The target is an intracellular proteinase inhibitor BsuPI domain-containing protein from Bacteroidota.

Target sequence: MLLFSSYTVTAQRGYTEFETEDNMMVMYRWQRATFFKKDSDAVLNLRVTNQNETAVNWTYIVGFYEKGILVYQSEKNQLCFKPGQTRRGGLAGLRFSLEGMKQEDTEKEGFAWDFVTFDVEEVDSCN

Starting minibinder: QRSPLYRFILNFFEENARRGDGRAAEIAAFFANGEYSDEEAEQAFANFLRFLRRRERRRRRRQ

A model of the two together, with the target as the first chain:
């Protein structure tokens, strides 16, 4: 099944499946803000796919937590996805960071990220 | 001596850890090491309840 191969290949490309909610598949990875600067901030990069057969408006807020305590919360964001559309990267507003937090901090026990808000609304079209 | 609220919150995290929640297991370990004030325990609890409420909504929508 090519779908199983796709999941395996995606994991091998550094992206990790976070979860699928309301047919919005969310993949993520951590990167340095500046690839060649080891001391640059960690950036959470999302890759989100609308698996619905309709266009949707996706409303979301991202949070970072240390030991269960919220240390970062993004602005409230909204993106429209066409059926089957994948969005990613900073131009889409799918990159998040906390000033001063390094990639090693994201690997420490007690660190987590998750959605504070995750809301999907069917729409007729994005345009 | 720990407050009754603190003990309730700790037990809550331990129960969710037993159900396989890895986030709850890490938080329970921090409780065991004495790493929370009462205020921090309440904040961690409130934040975790938000995640559970979202998870419960997802489960209902799939049914």
């Amino acid at each position: 099944m090519l779908l199983f191969s796709s999941y395996t290949v995606t994991a091998q490309r550094g992206y990790t499946e976070f979860e699928t909610e309301d047919n919005m598949m969310v993949m993520y990875r951590w990167q340095r803000a500046t690839f060649f600067k080891k001391d640059s901030d960690a950036v959470l990069n999302l890759r989100v796919t609308n698996q619905n057969e309709t266009a949707v408006n996706w409303t979301y807020i991202v949070g970072f937590y240390e030991k269960g305590i919220l240390v970062y919360q993004s602005e409230k964001n909204q993106l429209c996805f066409k059926p089957g559309q994948t969005r990613r990267g900073g131009l889409a507003g799918l990159r998040f960071s906390l000033e001063g937090m390094k990639q090693e901090d994201t690997e420490k026990e007690g660190f987590a990220w998750d959605f504070v808000t995750f809301d999907v609304e069917e729409v007729d079209s994005c345009n | 001596q720990r407050s009754p609220l603190y003990r309730f919150i700790l037990n809550f995290f331990e129960e969710n850890a037993r159900r396989g929640d890895g986030r709850a297991a890490e938080i329970a370990a921090f409780f065991a090491n004495g790493e929370y004030s009462d205020e921090e325990a309440e904040q961690a609890f409130a934040n975790f309840l938000r995640f559970l409420r979202r998870r419960e909504r997802r489960r209902r929508r799939r049914q």

Nothing here is measured in a lab: the structures are predicted, and each effect is judged by how a computation rates the interface.

The first step, E26H/N47M, ranks far worse than the starting design. Originally, E26 in the binder's helix 2 rests against target E109, while N47 in helix 3 lies on target Y65 and hydrogen-bonds to the backbone of G68. Methionine is longer than asparagine and lacks its polar amide, which may suit this spot poorly. The variant cannot be placed reliably on the target, so the starting design remains the current lead.

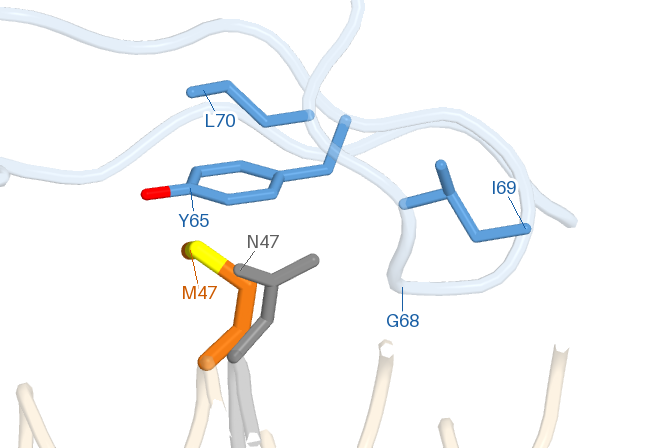
N47M is shown near target Y65, G68, I69 and L70, with the old side chain in gray, the new one in orange and the target's residues in blue. Here and below, any dashes link polar atoms that lie close in one sampled model; only those that persist from model to model count as bonds in the text.

Y36Q/N47L is strongly disfavored by the calculation. Y36, in a binder loop, lies against target K67 and hydrogen-bonds to its backbone. Glutamine removes the aromatic surface, while leucine at 47 has no side-chain group able to bond to the target backbone. No dependable pose emerges, and either edit could be responsible.

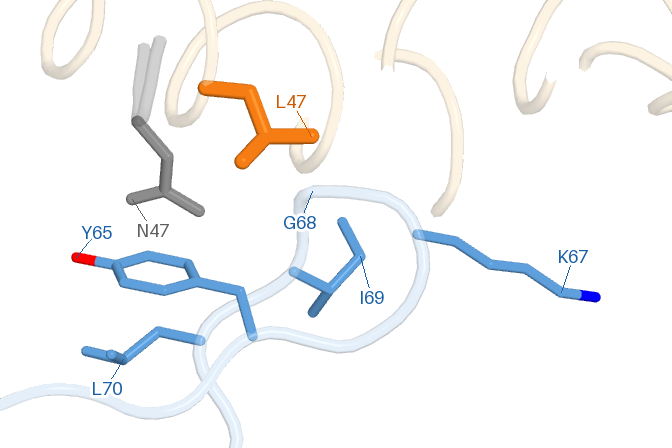
N47L, laid onto the earlier design's pose, appears with target Y65, K67, G68, I69 and L70.

With Q43R/R50P, the modelled interaction gets stronger. Both positions lie in helix 3. R43 keeps glutamine's contact with target I69 and adds a hydrogen bond to the L70 backbone, plausibly through its longer reach. P50 only grazes target V116, where arginine grazed both Y65 and V116.

Other contacts shift too. Binder N47 moves its hydrogen bond from the backbone of target G68 to that of L70, I27 replaces A44 against G68, and E40 meets target I69. Proline often bends a helix and might contribute to this reseating, though neither edit is tested alone. The variant becomes the current lead.

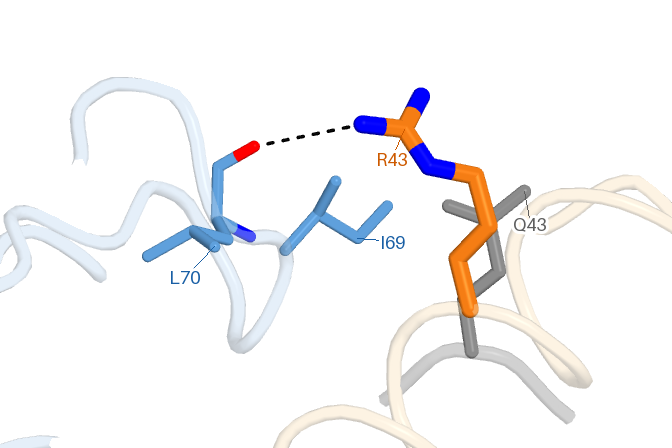
Q43R is shown beside target I69 and L70.

E40K/R43M ranks much worse than the current lead and yields no trustworthy pose. Both original side chains extend from helix 3 to target I69. Methionine could still offer a nonpolar contact, but it cannot reproduce arginine's hydrogen bond to the L70 backbone. Lysine simultaneously reverses the charge at 40 in an already arginine-rich binder.

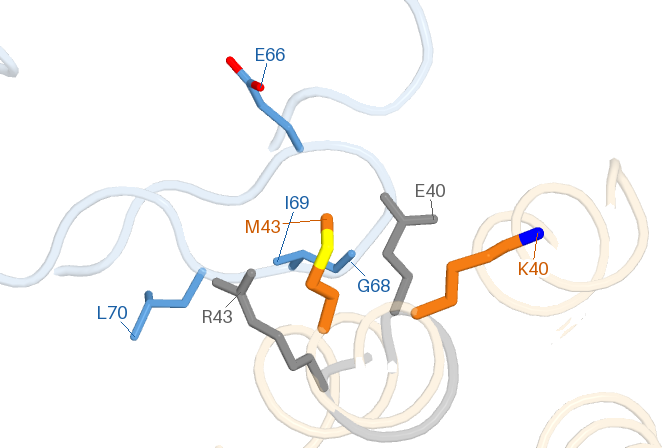
R43M and E40K, laid onto the earlier design's pose, appear with target E66, G68, I69 and L70.

The calculation heavily disfavors R23M/F51Y. R23 in helix 2 forms a salt bridge with target D114, and F51 in helix 3 sits against both Y65 and D114 of the target. Methionine removes the charge, and tyrosine adds a hydroxyl that needs room and a bonding partner. Both edits may disturb the same patch, but the predicted pose is too uncertain to show how.

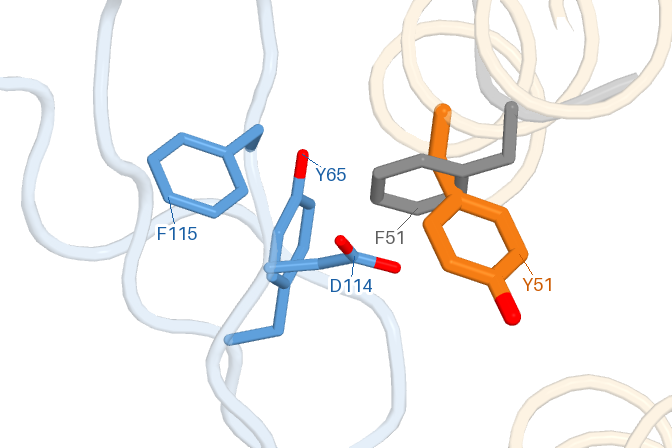
F51Y is shown with target Y65, D114 and F115.

For N47Y/R58K, the modelled interaction gets much weaker, with no reliable placement of the binder. In the current lead, N47 touches target L70 and bonds to its backbone, while R58, farther along helix 3, pairs with target E21. Lysine preserves that positive charge with a different geometry. Tyrosine is the more drastic change, and its ring may not fit so close to the target strand.

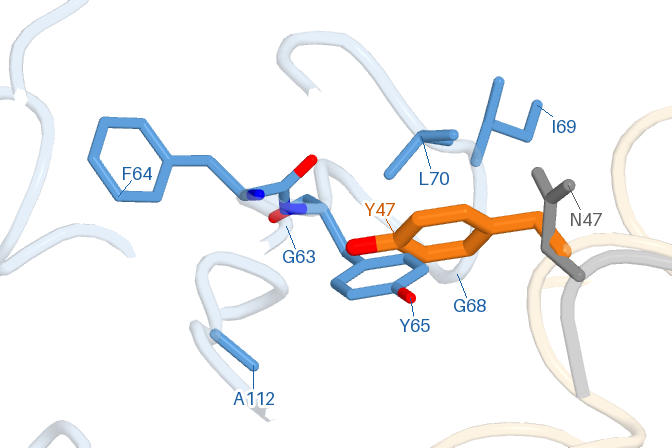
N47Y, laid onto the earlier design's pose, appears among target residues including Y65, G68, I69, L70 and A112.

I27M/F51M ranks worse. In helix 2, M27 retains isoleucine's contact with target G68 and also reaches K67. M51 keeps target D114 but loses Y65, suggesting that a flexible chain substitutes poorly for the aromatic ring. Binder Y36 also stops packing against target K67, E40 leaves I69, and the N47 hydrogen bond returns from L70 to G68. The current lead is kept.

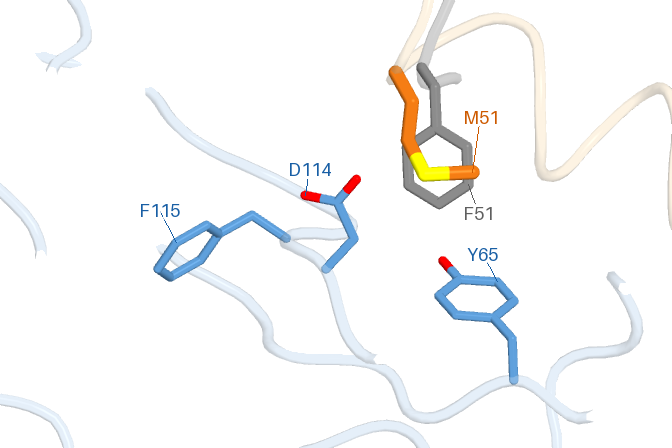
F51M is shown with target Y65, D114 and F115.

F51Y/R54G is disfavored by a wide margin, and the prediction settles on no clear pose. In the current lead, R54 of helix 3 forms salt bridges with target E19, E21 and D114, bonds to the F115 backbone and leans on F118. Glycine removes that whole side chain and tends to destabilize helices. This is a plausible cause, although F51Y, beside target Y65, has already appeared in another poorly ranked pair.

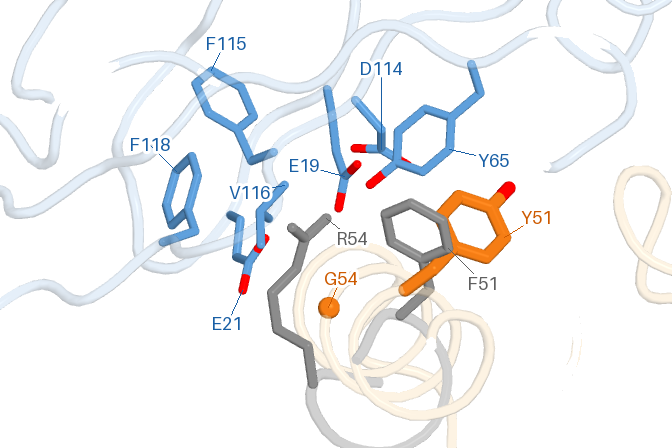
R54G and F51Y, laid onto the earlier design's pose, appear with target residues including E19, E21, Y65, D114, F115 and F118.

The next step, I27L/E35K, ranks far worse. Binder I27 lies against target G68, and E35 in the binder loop forms a salt bridge with target K67. Leucine only moves a branch in the side chain, whereas lysine puts a positive charge where it could repel K67. Repulsion is a reasonable inference, but without a dependable pose the shape change cannot be dismissed.

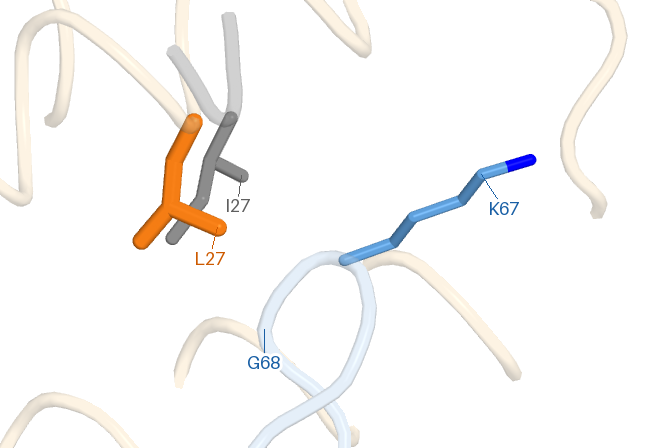
I27L is shown beside target K67 and G68.

R43I/P50R makes the modelled interaction much weaker. I43 still touches target I69 but loses the hydrogen bond to the L70 backbone. Binder N47 also leaves L70 and bonds to G68 again. Closer contacts of R50 with target V116, and of R61 with target D22, do not compensate. Since arginine at 50 was also present in the starting design, this step again links the R43 and P50 pair to engagement of L70 without separating their roles.

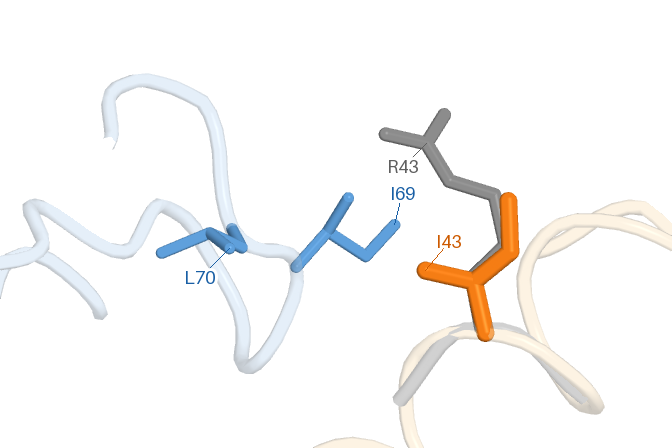
R43I is shown beside target I69 and L70.

N47V/R62N is sharply disfavored by the calculation, which finds no convincing pose. R62, near the end of helix 3, has no persistent target contact, so suspicion falls mainly on position 47. Valine is small, but it branches close to the helix backbone and cannot make a side-chain hydrogen bond to target L70. An indirect effect of removing the charge at 62 remains possible.

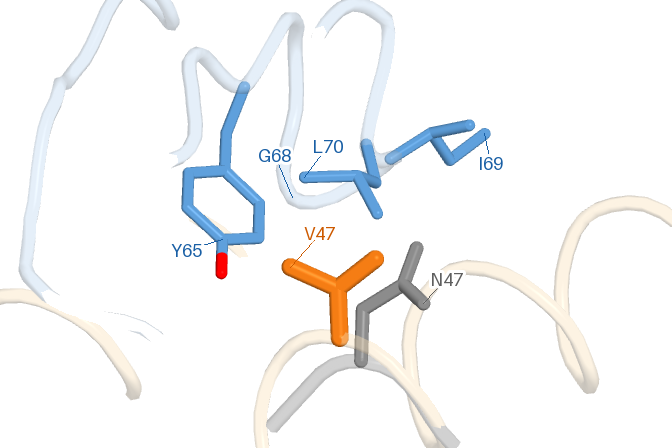
N47V, laid onto the earlier design's pose, appears with target Y65, G68, I69 and L70.

N47H/R54N also ranks far below the current lead, with an unresolved pose. Histidine can form hydrogen bonds, but its ring needs more space beside target L70 than asparagine does. At 54, asparagine is neutral and much shorter than arginine. It cannot form salt bridges with target E19, E21 and D114, so polarity alone seems insufficient in this acidic patch.

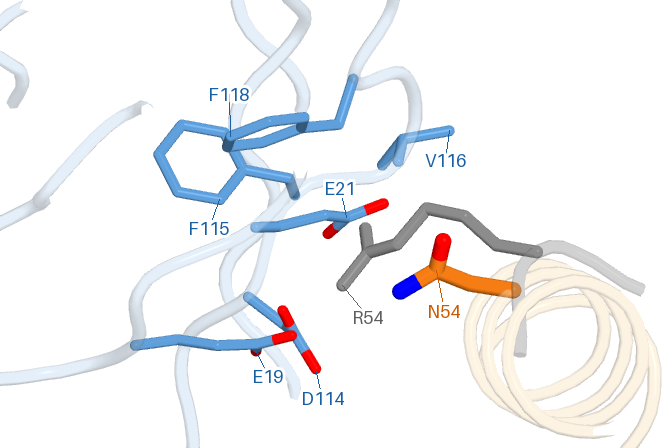
R54N, laid onto the earlier design's pose, appears with target E19, E21, D114, F115, V116 and F118.

With F30A/E35F, the modelled interaction gets far weaker. F30 in helix 2 covers target K67, E109 and G110, a surface that alanine is too small to span. Phenylalanine at 35 meanwhile removes the charge that pairs with K67. Both edits may loosen the binder's hold on that lysine, and no reliable pose remains.

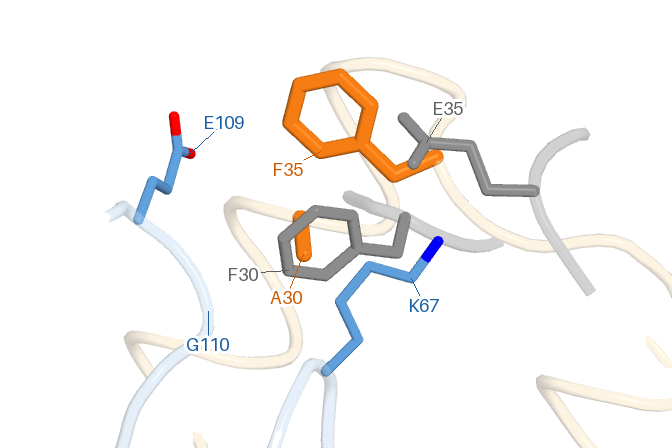
F30A and E35F are shown with target K67, E109 and G110.

The calculation disfavors F30L/R61Y. L30 still reaches target K67 but loses E109 and G110, and binder E35 loses its salt bridge with K67. Near the end of helix 3, Y61 makes no lasting contact where arginine paired with target D22. Binder R57 gains a salt bridge with target E21, apparently too little to offset these losses. The current lead is unchanged.

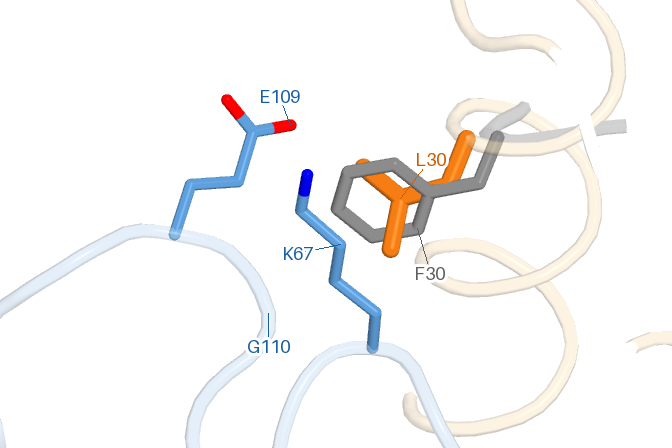
F30L is shown with target K67, E109 and G110.

E26R/A29R ranks better and becomes the current lead. Before these edits, neither helix 2 position holds a steady contact with the target. Afterward, R29 forms a salt bridge with target E109, while R26 brushes E109 and A112. Exchanging a negative and a neutral side chain for positive ones probably suits this acidic loop, though the gain cannot be assigned to either edit alone.

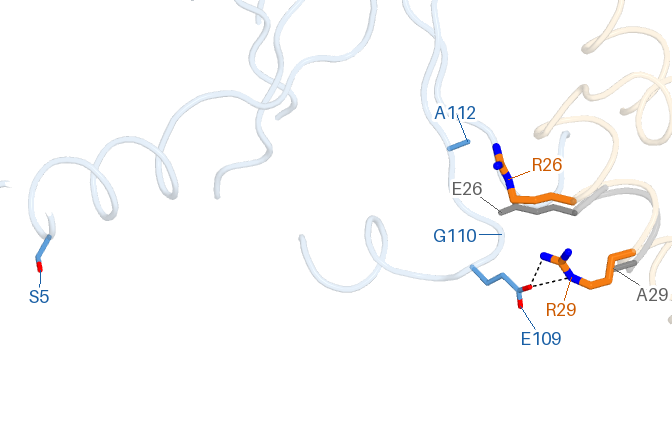
E26R and A29R are shown with target S5, E109, G110 and A112.

R23H/E40R is strongly disfavored, leaving the binder's placement uncertain. Histidine is shorter than arginine and mostly uncharged at neutral pH, so it is unlikely to preserve the salt bridge with target D114. Arginine at 40 reverses the charge beside target I69, as lysine did earlier. Both reversals belong to poorly ranked pairs, but neither is isolated.

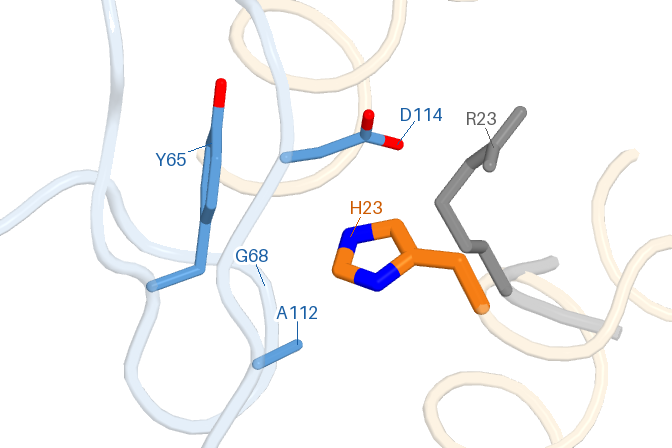
R23H is shown with target Y65, G68, A112 and D114.

The modelled interaction gets much weaker with R29K/F51V. K29 keeps the salt bridge with target E109 and also packs against it. V51, however, loses target Y65 and scarcely reaches D114, while binder R57 loses a salt bridge with target D119. These contacts point toward position 51, where valine probably leaves unfilled space that the phenyl ring occupied.

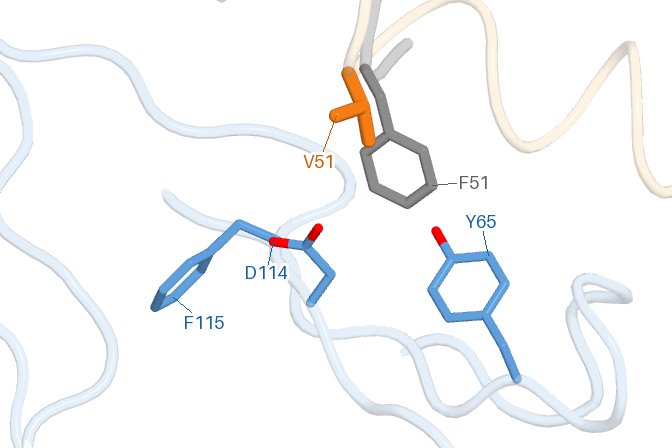
F51V is shown with target Y65, D114 and F115.

R19L/N47S is favored by the calculation and takes over as the current lead. Position 19, in binder helix 1, has no steady target contact before or after the edit. S47 preserves the hydrogen bond to the target L70 backbone and nestles against Y65, I69 and L70. Binder P50 now rests on target V116, although R29 and F30 lose their contacts with E109.

Serine is both small and able to hydrogen-bond, a combination missing from methionine, leucine, tyrosine, valine and histidine. It may let helix 3 sit more snugly against the target, though an indirect contribution from L19 cannot be excluded.

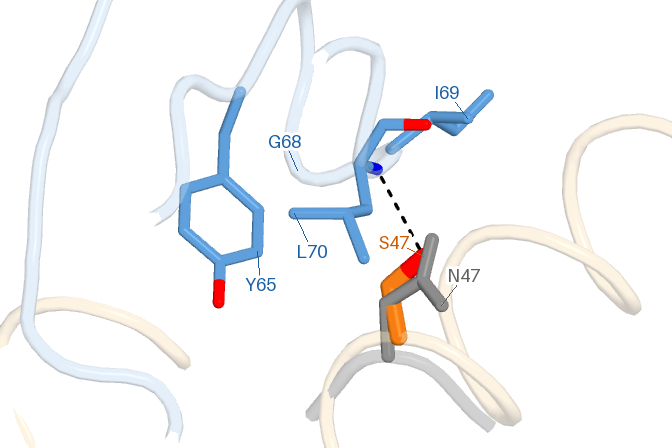
N47S is shown with target Y65, G68, I69 and L70.

R23L/R58A ranks far worse. The original arginines form salt bridges with target D114 and E21, respectively, and neither replacement maintains a target contact. Binder E40 gains a salt bridge with target K67, but the outcome suggests that this cannot make up for the lost pairing with acidic residues. The current lead stays.

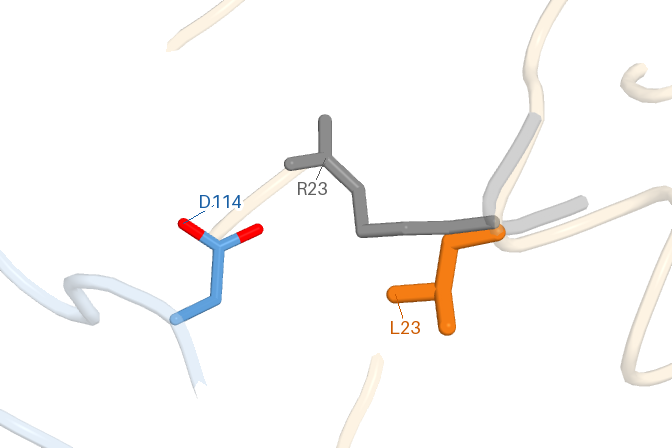
R23L is shown near target D114.

The best design overall carries R19L/E26R/A29R/Q43R/N47S/R50P. It ranks far better than the start, and its interface is predicted with confidence.

Final minibinder: QRSPLYRFILNFFEENARLGDGRAARIARFFANGEYSDEEAERAFASFLPFLRRRERRRRRRQ

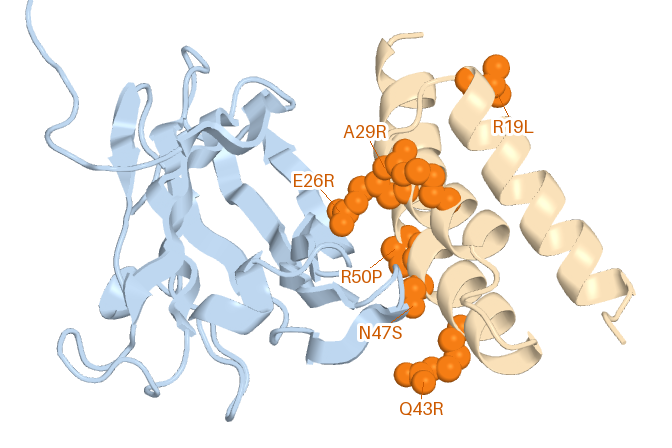
The final complex is shown with the target in pale blue, the binder in pale orange and the side chains that differ from the start as orange spheres.

For this target, the predictions favor long, positive side chains facing its acidic surface. Binder R54 engages target E19, E21 and D114, supported by R23 at D114, R57 at D119, R58 at E21 and R61 at D22. Arginines at 26 and 29 are also favored as a pair, although neither holds a steady contact in the final model.

Along target Y65 to L70, the predictions favor close fit and backbone hydrogen bonds. Binder position 47 does best with a small polar side chain, and F51 supplies a ring against Y65 and D114. Binder F30, E35 and Y36 surround target K67, I27 meets G68, and E40 and R43 rest on I69. R43 is favored together with P50, which lies against target V116.

The calculations argue against bulky or nonpolar residues at binder position 47, replacing F30 or F51, removing the charge at 23 or 54, and placing positive residues at 35 or 40. Because every step combines edits, these preferences are inferences, best supported where several different replacements point the same way.